# Mutating a nanobody against FliS

The target was the flagellar export chaperone FliS from Carnobacteriaceae.

Target sequence: MGYSSGAKQYKKNQIETASPKQLVILLYEGAIKFIRLGELAVEKKEYDKVNTNLIKAQDIVAELMVSLNHQDGGNAIASELENLYSFILNQLIQANLHKDKEKMSEARGLMTELLEAWTSI

Starting nanobody, numbered sequentially along the chain: DVQLVESGGGLVQAGGSLRLSCAASGFNISYYKTYWGRQAPGKGREWVSGIGGILGITYYADSVKGRFTISRDNAKNTLYLQMNNLKPEDTALYYCARRGPPDGGRDYWGQGTQVTVSS

All structures, and all judgments of whether a mutation strengthened, weakened or preserved binding, were computed rather than measured.

## Candidate 1: Y31I

Nanobody Y31, in CDR1, rested against FliS L84 and F87. The predicted change in binding for Y31I was a large decrease. No reliable pose emerged, but isoleucine plausibly covered this hydrophobic patch less well than a broad aromatic ring.

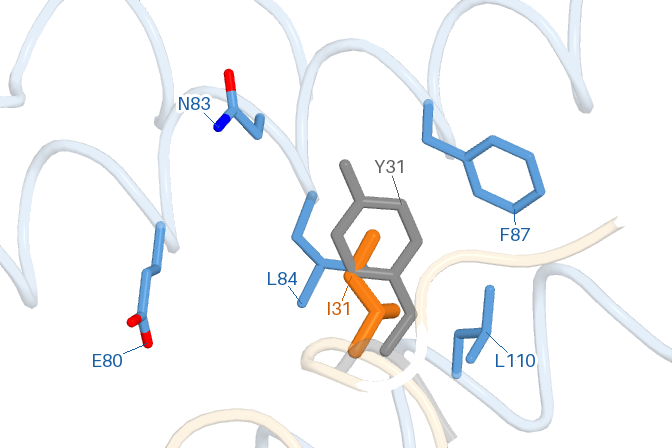
Y31I near FliS L84 and F87, with the old side chain gray, the new one orange and target residues blue. Only one of the repeated predictions is pictured each time, with dashes for its possible hydrogen bonds; the text counts only contacts that most of the models share.

## Candidate 2: K33Y and I54V

In CDR1, K33 contacted FliS E113, hydrogen-bonded to it through the backbone and formed a salt bridge with E116. In CDR2, I54 touched FliS E80, L81 and L84. Against the starting design, the predicted outcome was a loss. The pose was uncertain, and the two effects could not be separated.

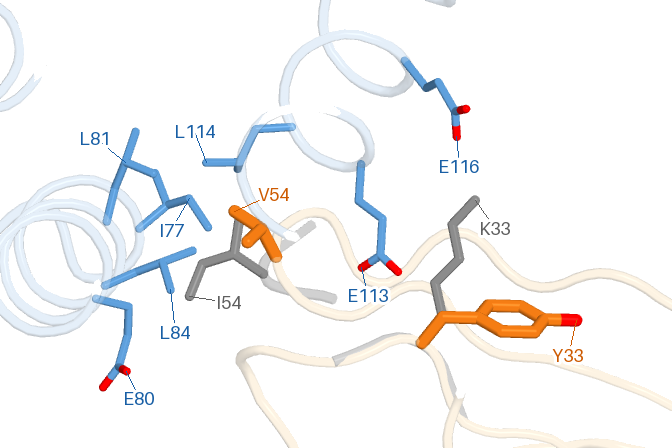
K33Y and I54V overlaid on the earlier pose, near FliS L81, L84, E113 and E116.

## Candidate 3: Y31L and R98K

These mutations replaced the ring lying on FliS L84 and F87 and the CDR3 arginine paired with FliS E106. The variant was predicted to bind far less strongly and could not be placed reliably. Losing the ring may have sufficed, so the effect of lysine remained unknown.

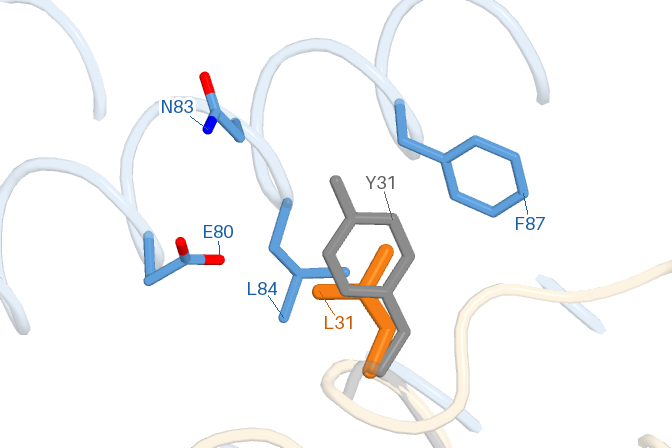
Y31L overlaid on the earlier pose, near FliS L84 and F87.

## Candidate 4: I54H and L55Y

In CDR2, I54 lay against FliS E80, L81 and L84, and its neighbour L55 against FliS I77 and A117. The computed change in binding was a large decrease. No dependable structure resulted, although both mutations brought polar groups to a mostly hydrophobic surface.

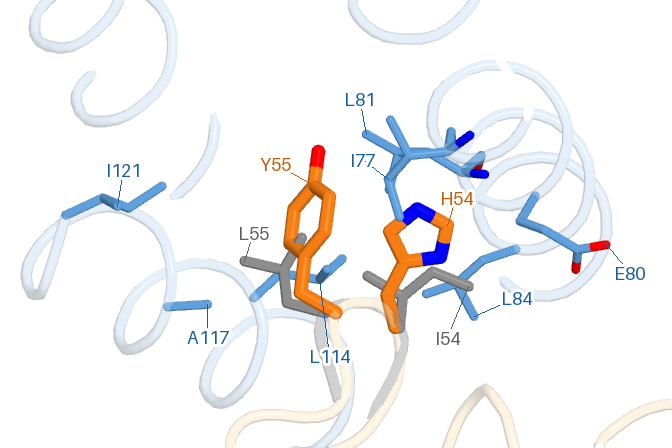
I54H and L55Y overlaid on the earlier pose, near FliS I77, L81 and A117.

## Candidate 5: I54F

Phenylalanine replaced the isoleucine touching FliS E80, L81 and L84. The predicted outcome was essentially unchanged binding, and isoleucine stayed. The ring kept those contacts and reached FliS I77 and L114, but nanobody K33 lost its hydrogen bond and salt bridge, perhaps offsetting the extra packing.

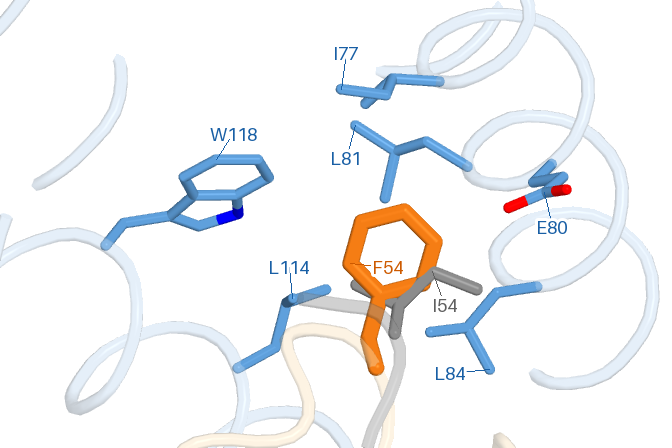
I54F among FliS I77, L81, L84 and L114.

## Candidate 6: Y31E and L55F

Glutamate replaced the tyrosine on FliS L84 and F87, and phenylalanine the leucine on FliS I77 and A117. The variant was expected to bind much less strongly. Its pose was unresolved, but a charge on the hydrophobic patch was a likely liability.

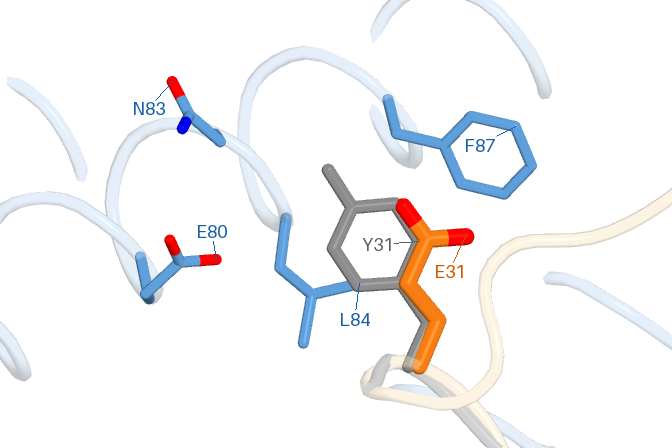
Y31E overlaid on the earlier pose, near FliS L84 and F87.

## Candidate 7: I54H

Here only the isoleucine contacting FliS E80, L81 and L84 changed. Predicted binding fell sharply, leaving no trustworthy pose. Since the larger phenylalanine had been tolerated, histidine's polarity was a likelier cause than its size.

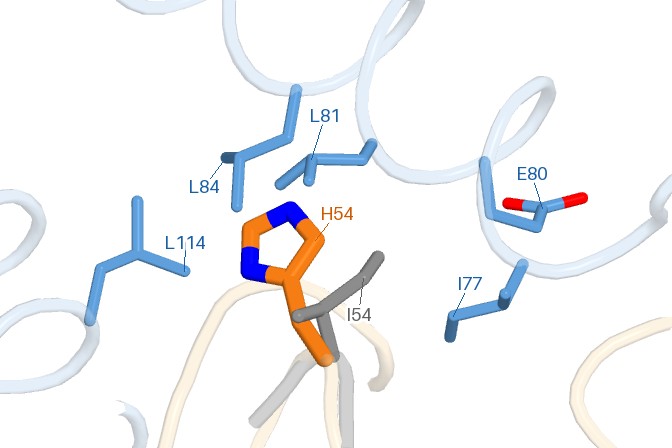
I54H overlaid on the earlier pose, near FliS E80, L81 and L84.

## Candidate 8: K33Y

Tyrosine replaced the lysine that engaged FliS E113 and E116. Relative to the starting design, the modelled outcome was a loss, so this mutation could have accounted for candidate 2. Its contacts were uncertain; a bulky ring may have fitted poorly beside the glutamates.

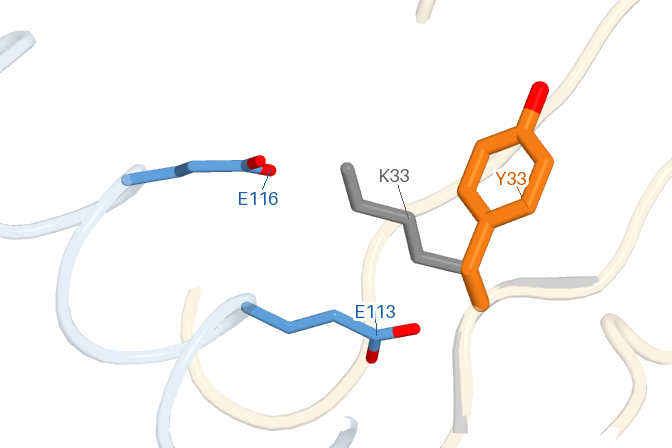
K33Y overlaid on the earlier pose, near FliS E113 and E116.

## Candidate 9: K33V and P102L

Nanobody K33 met FliS E113 and E116, while P102 in CDR3 sat against FliS G109. The variant was predicted to bind far more weakly, with no reliable placement. Glycine allows close approach to a helix, which may have suited compact proline, but neither mutation was tested alone.

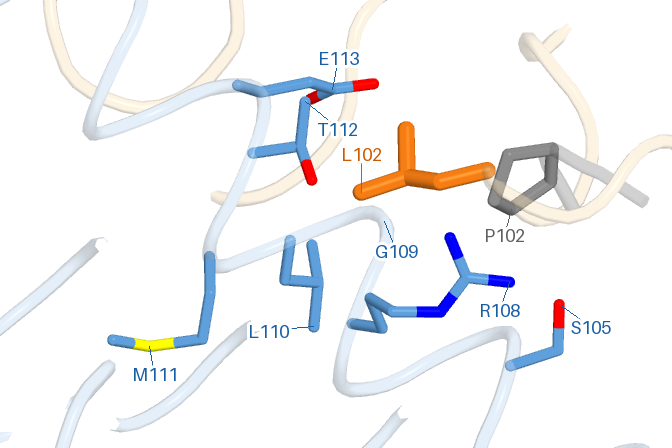
P102L overlaid on the earlier pose, near FliS R108 and G109.

## Candidate 10: Y31L and L55F

This pair removed a ring beside FliS L84 and F87 and added one where leucine touched FliS I77 and A117. The computed change in binding was a decrease. Although the pose was uncertain, the result matched the other losses involving nanobody Y31.

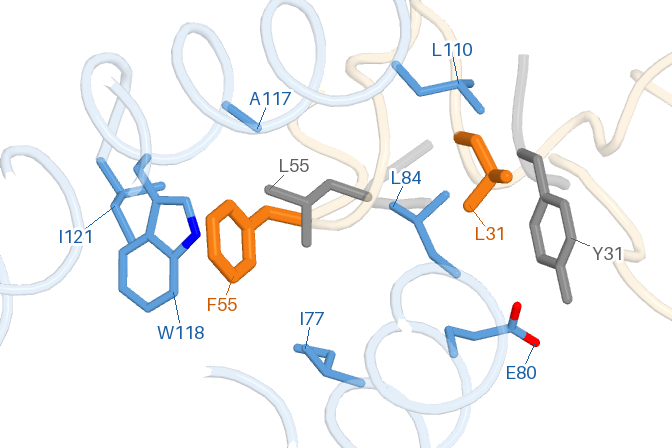
Y31L and L55F near FliS I77, L84 and A117.

## Candidate 11: S30Y and I54H

Nanobody S30, in CDR1, had no steady target contact, whereas I54 touched FliS E80, L81 and L84. Against the starting design, still the best design so far, the predicted outcome was a large loss. No clear pose emerged, and I54H alone had fared similarly, so little was learned about S30Y.

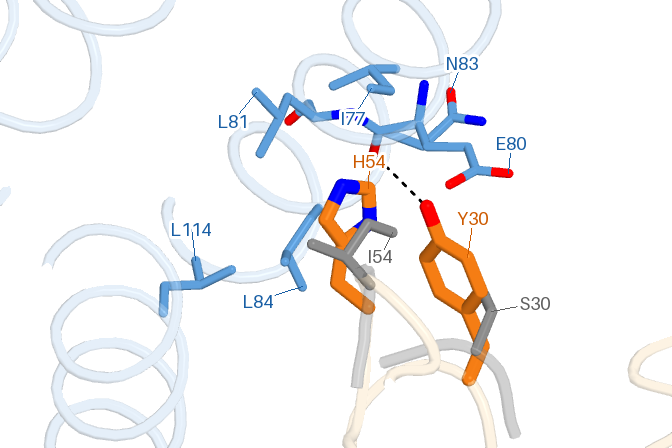
S30Y and I54H near FliS E80, N83 and L84.

## Candidate 12: L55F

Only the CDR2 leucine resting on FliS I77 and A117 changed. The variant was predicted to bind more strongly and became the best design so far. Phenylalanine touched the same residues, perhaps filling the space better, and nanobody D103 no longer lay near the like-charged FliS E39. The Y31 mutations had apparently masked this benefit in candidates 6 and 10.

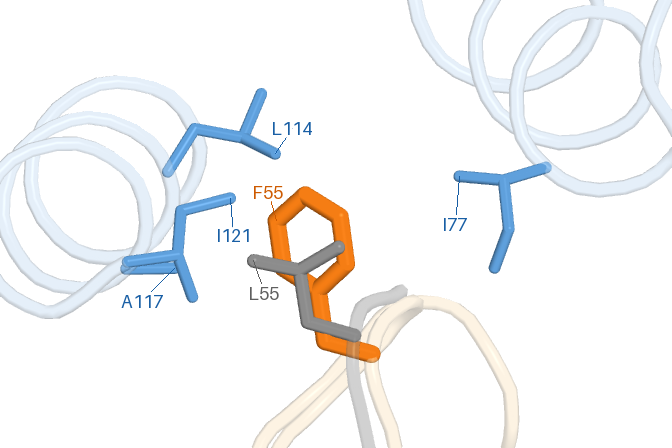
L55F near FliS I77, A117 and I121.

## Candidate 13: K33D

In the L55F design, this mutation reversed the charge of a lysine with a backbone hydrogen bond to FliS E113 and a salt bridge to E116. The predicted change in binding was an increase, and K33D was carried forward. Aspartate kept the hydrogen bond and nestled against E113, but its charge lay near both glutamates, and nanobody D103 again approached FliS E39. These contacts did not explain the gain.

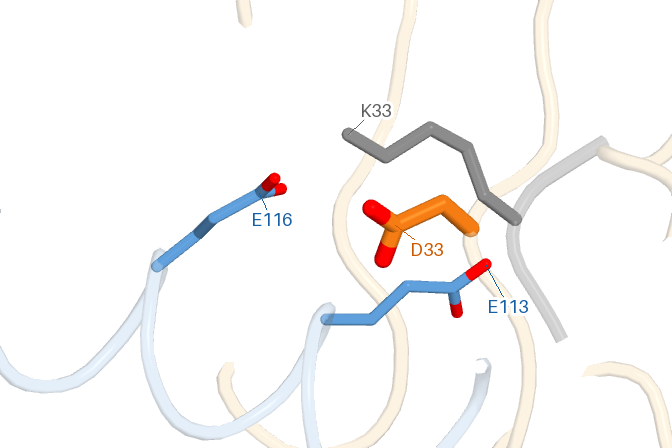
K33D beside FliS E113 and E116.

## Candidate 14: R99A

In the best design so far, R99 of CDR3 formed a salt bridge with FliS E116. Against that design, the computed outcome was a large loss, without a dependable pose. With lysine gone from nanobody position 33, this arginine may have been needed to balance the clustered negative charges.

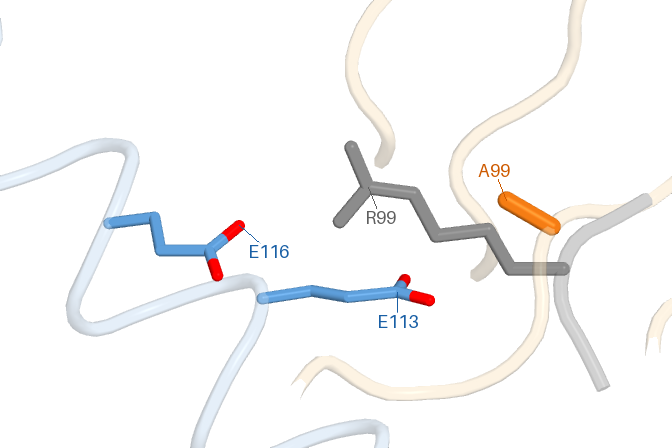
R99A overlaid on the earlier pose, near FliS E113 and E116.

## Candidate 15: D33R and I54V

Nanobody D33 contacted FliS E113 near E116, and I54 touched FliS E80, L81 and L84. The variant was expected to bind less strongly. Arginine kept the backbone hydrogen bond and restored the salt bridge to E116 but lost the packing against E113, while valine retained isoleucine's partners. Close fit at position 33 may have mattered more than charge, although the mutations were not separated.

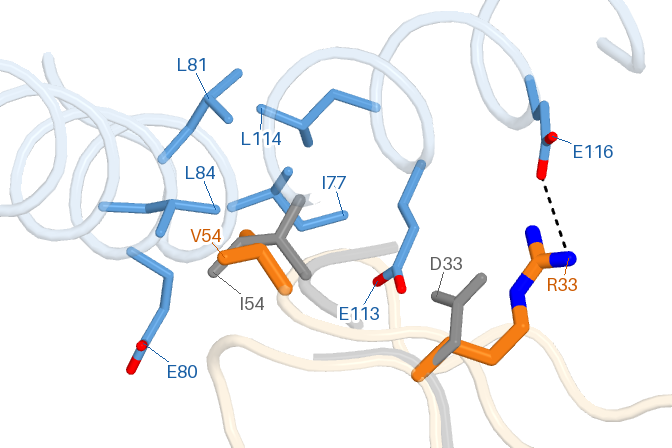
D33R and I54V near FliS L81, L84, E113 and E116.

## Candidate 16: N28R and I54V

Nanobody N28, in CDR1, lacked a stable target contact; I54 still met FliS E80, L81 and L84. Compared with the best design so far, the predicted outcome was a gain, and both mutations were kept. Valine preserved its position's contacts, and arginine made no lasting ones. However, nanobody S30 now touched and hydrogen-bonded to FliS E80, and Y31 reached FliS N83. The pair may have let CDR1 settle closer.

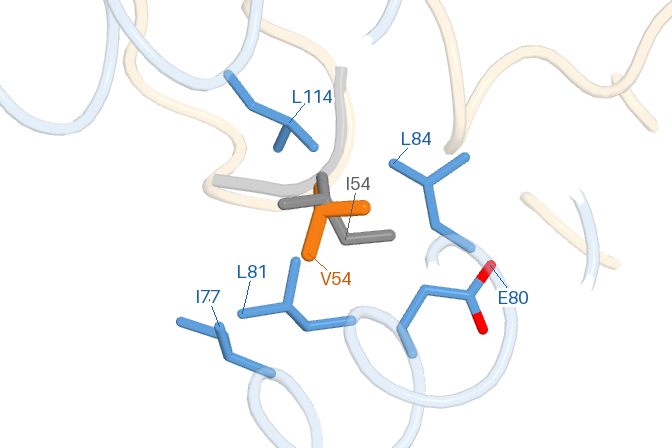
I54V beside FliS E80, L81 and L84.

## Candidate 17: G52S and T58I

Neither of these CDR2 residues consistently touched FliS. Modelled binding increased, and both mutations were carried forward. The new side chains also lacked steady target contacts, so any benefit was presumably indirect, perhaps through loop shape, and could not be assigned to either one.

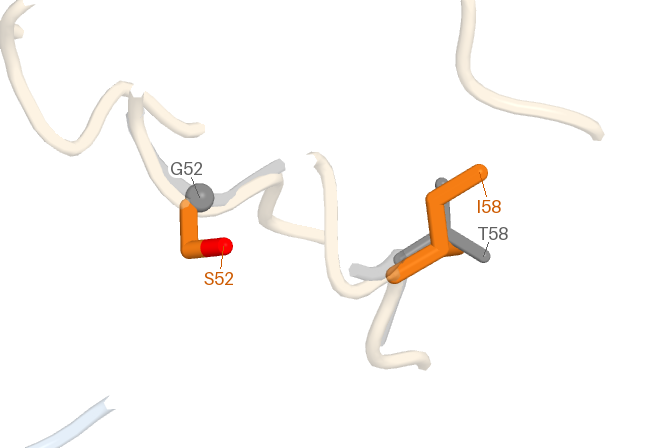
G52S and T58I, with no FliS residue close enough to be drawn.

## Candidate 18: Y32N

In CDR1, Y32 hydrogen-bonded to FliS E106 and lay against both E106 and L110. Relative to the best design so far, the predicted outcome was a large loss. Asparagine only grazed FliS L110 and E113. Nanobody P102 gained contact with FliS R108, but R28 lost a salt bridge it had by then formed with FliS E80. Asparagine was probably too short to replace tyrosine's ring and hydroxyl.

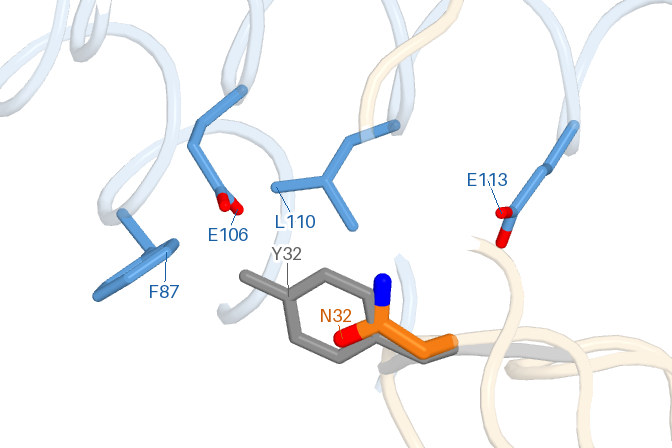
Y32N near FliS E106, L110 and E113.

## Candidate 19: I29V

This mutation shortened a CDR1 isoleucine that had no persistent target contact. The variant was predicted to bind about as strongly and was not adopted. Valine made no steady contact either, which probably explained the lack of effect.

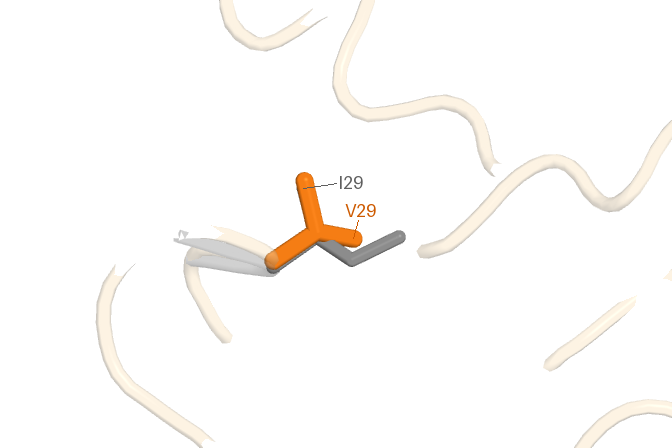
I29V, with no FliS residue close enough to be drawn.

## The design with N28R, K33D, G52S, I54V, L55F and T58I

Candidate 17 was the best overall, with a confidently modelled interface and far better predicted binding than the start.

Final sequence: DVQLVESGGGLVQAGGSLRLSCAASGFRISYYDTYWGRQAPGKGREWVSGISGVFGIIYYADSVKGRFTISRDNAKNTLYLQMNNLKPEDTALYYCARRGPPDGGRDYWGQGTQVTVSS

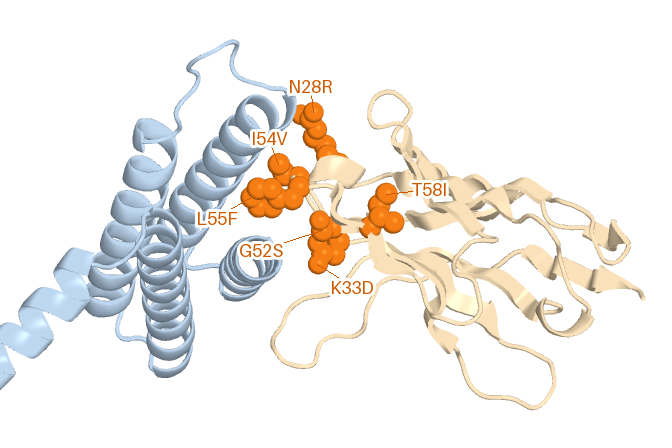
The final complex, with FliS pale blue, the nanobody pale orange and mutated side chains as orange spheres.

## What the predictions favored against FliS

On this largely helical site, the predictions favored tyrosines at nanobody positions 31 and 32, the first covering FliS L84 and F87 and the second engaging FliS E106 and L110. In CDR2 they favored hydrophobic side chains: isoleucine, valine or phenylalanine at 54, against FliS L81 and L84, and phenylalanine over leucine at 55, which in the final model touched FliS I77, A117, W118 and I121.

Among charged nanobody residues, they favored R99 opposite FliS E116 and, despite the acidic surroundings, aspartate at 33. Salt bridges from nanobody R98 and D103 to FliS E106 and R108, respectively, persisted but were never tested in isolation.

The changes to avoid, by these predictions, were removing either tyrosine ring, placing histidine at 54 or tyrosine at 33, and truncating R99.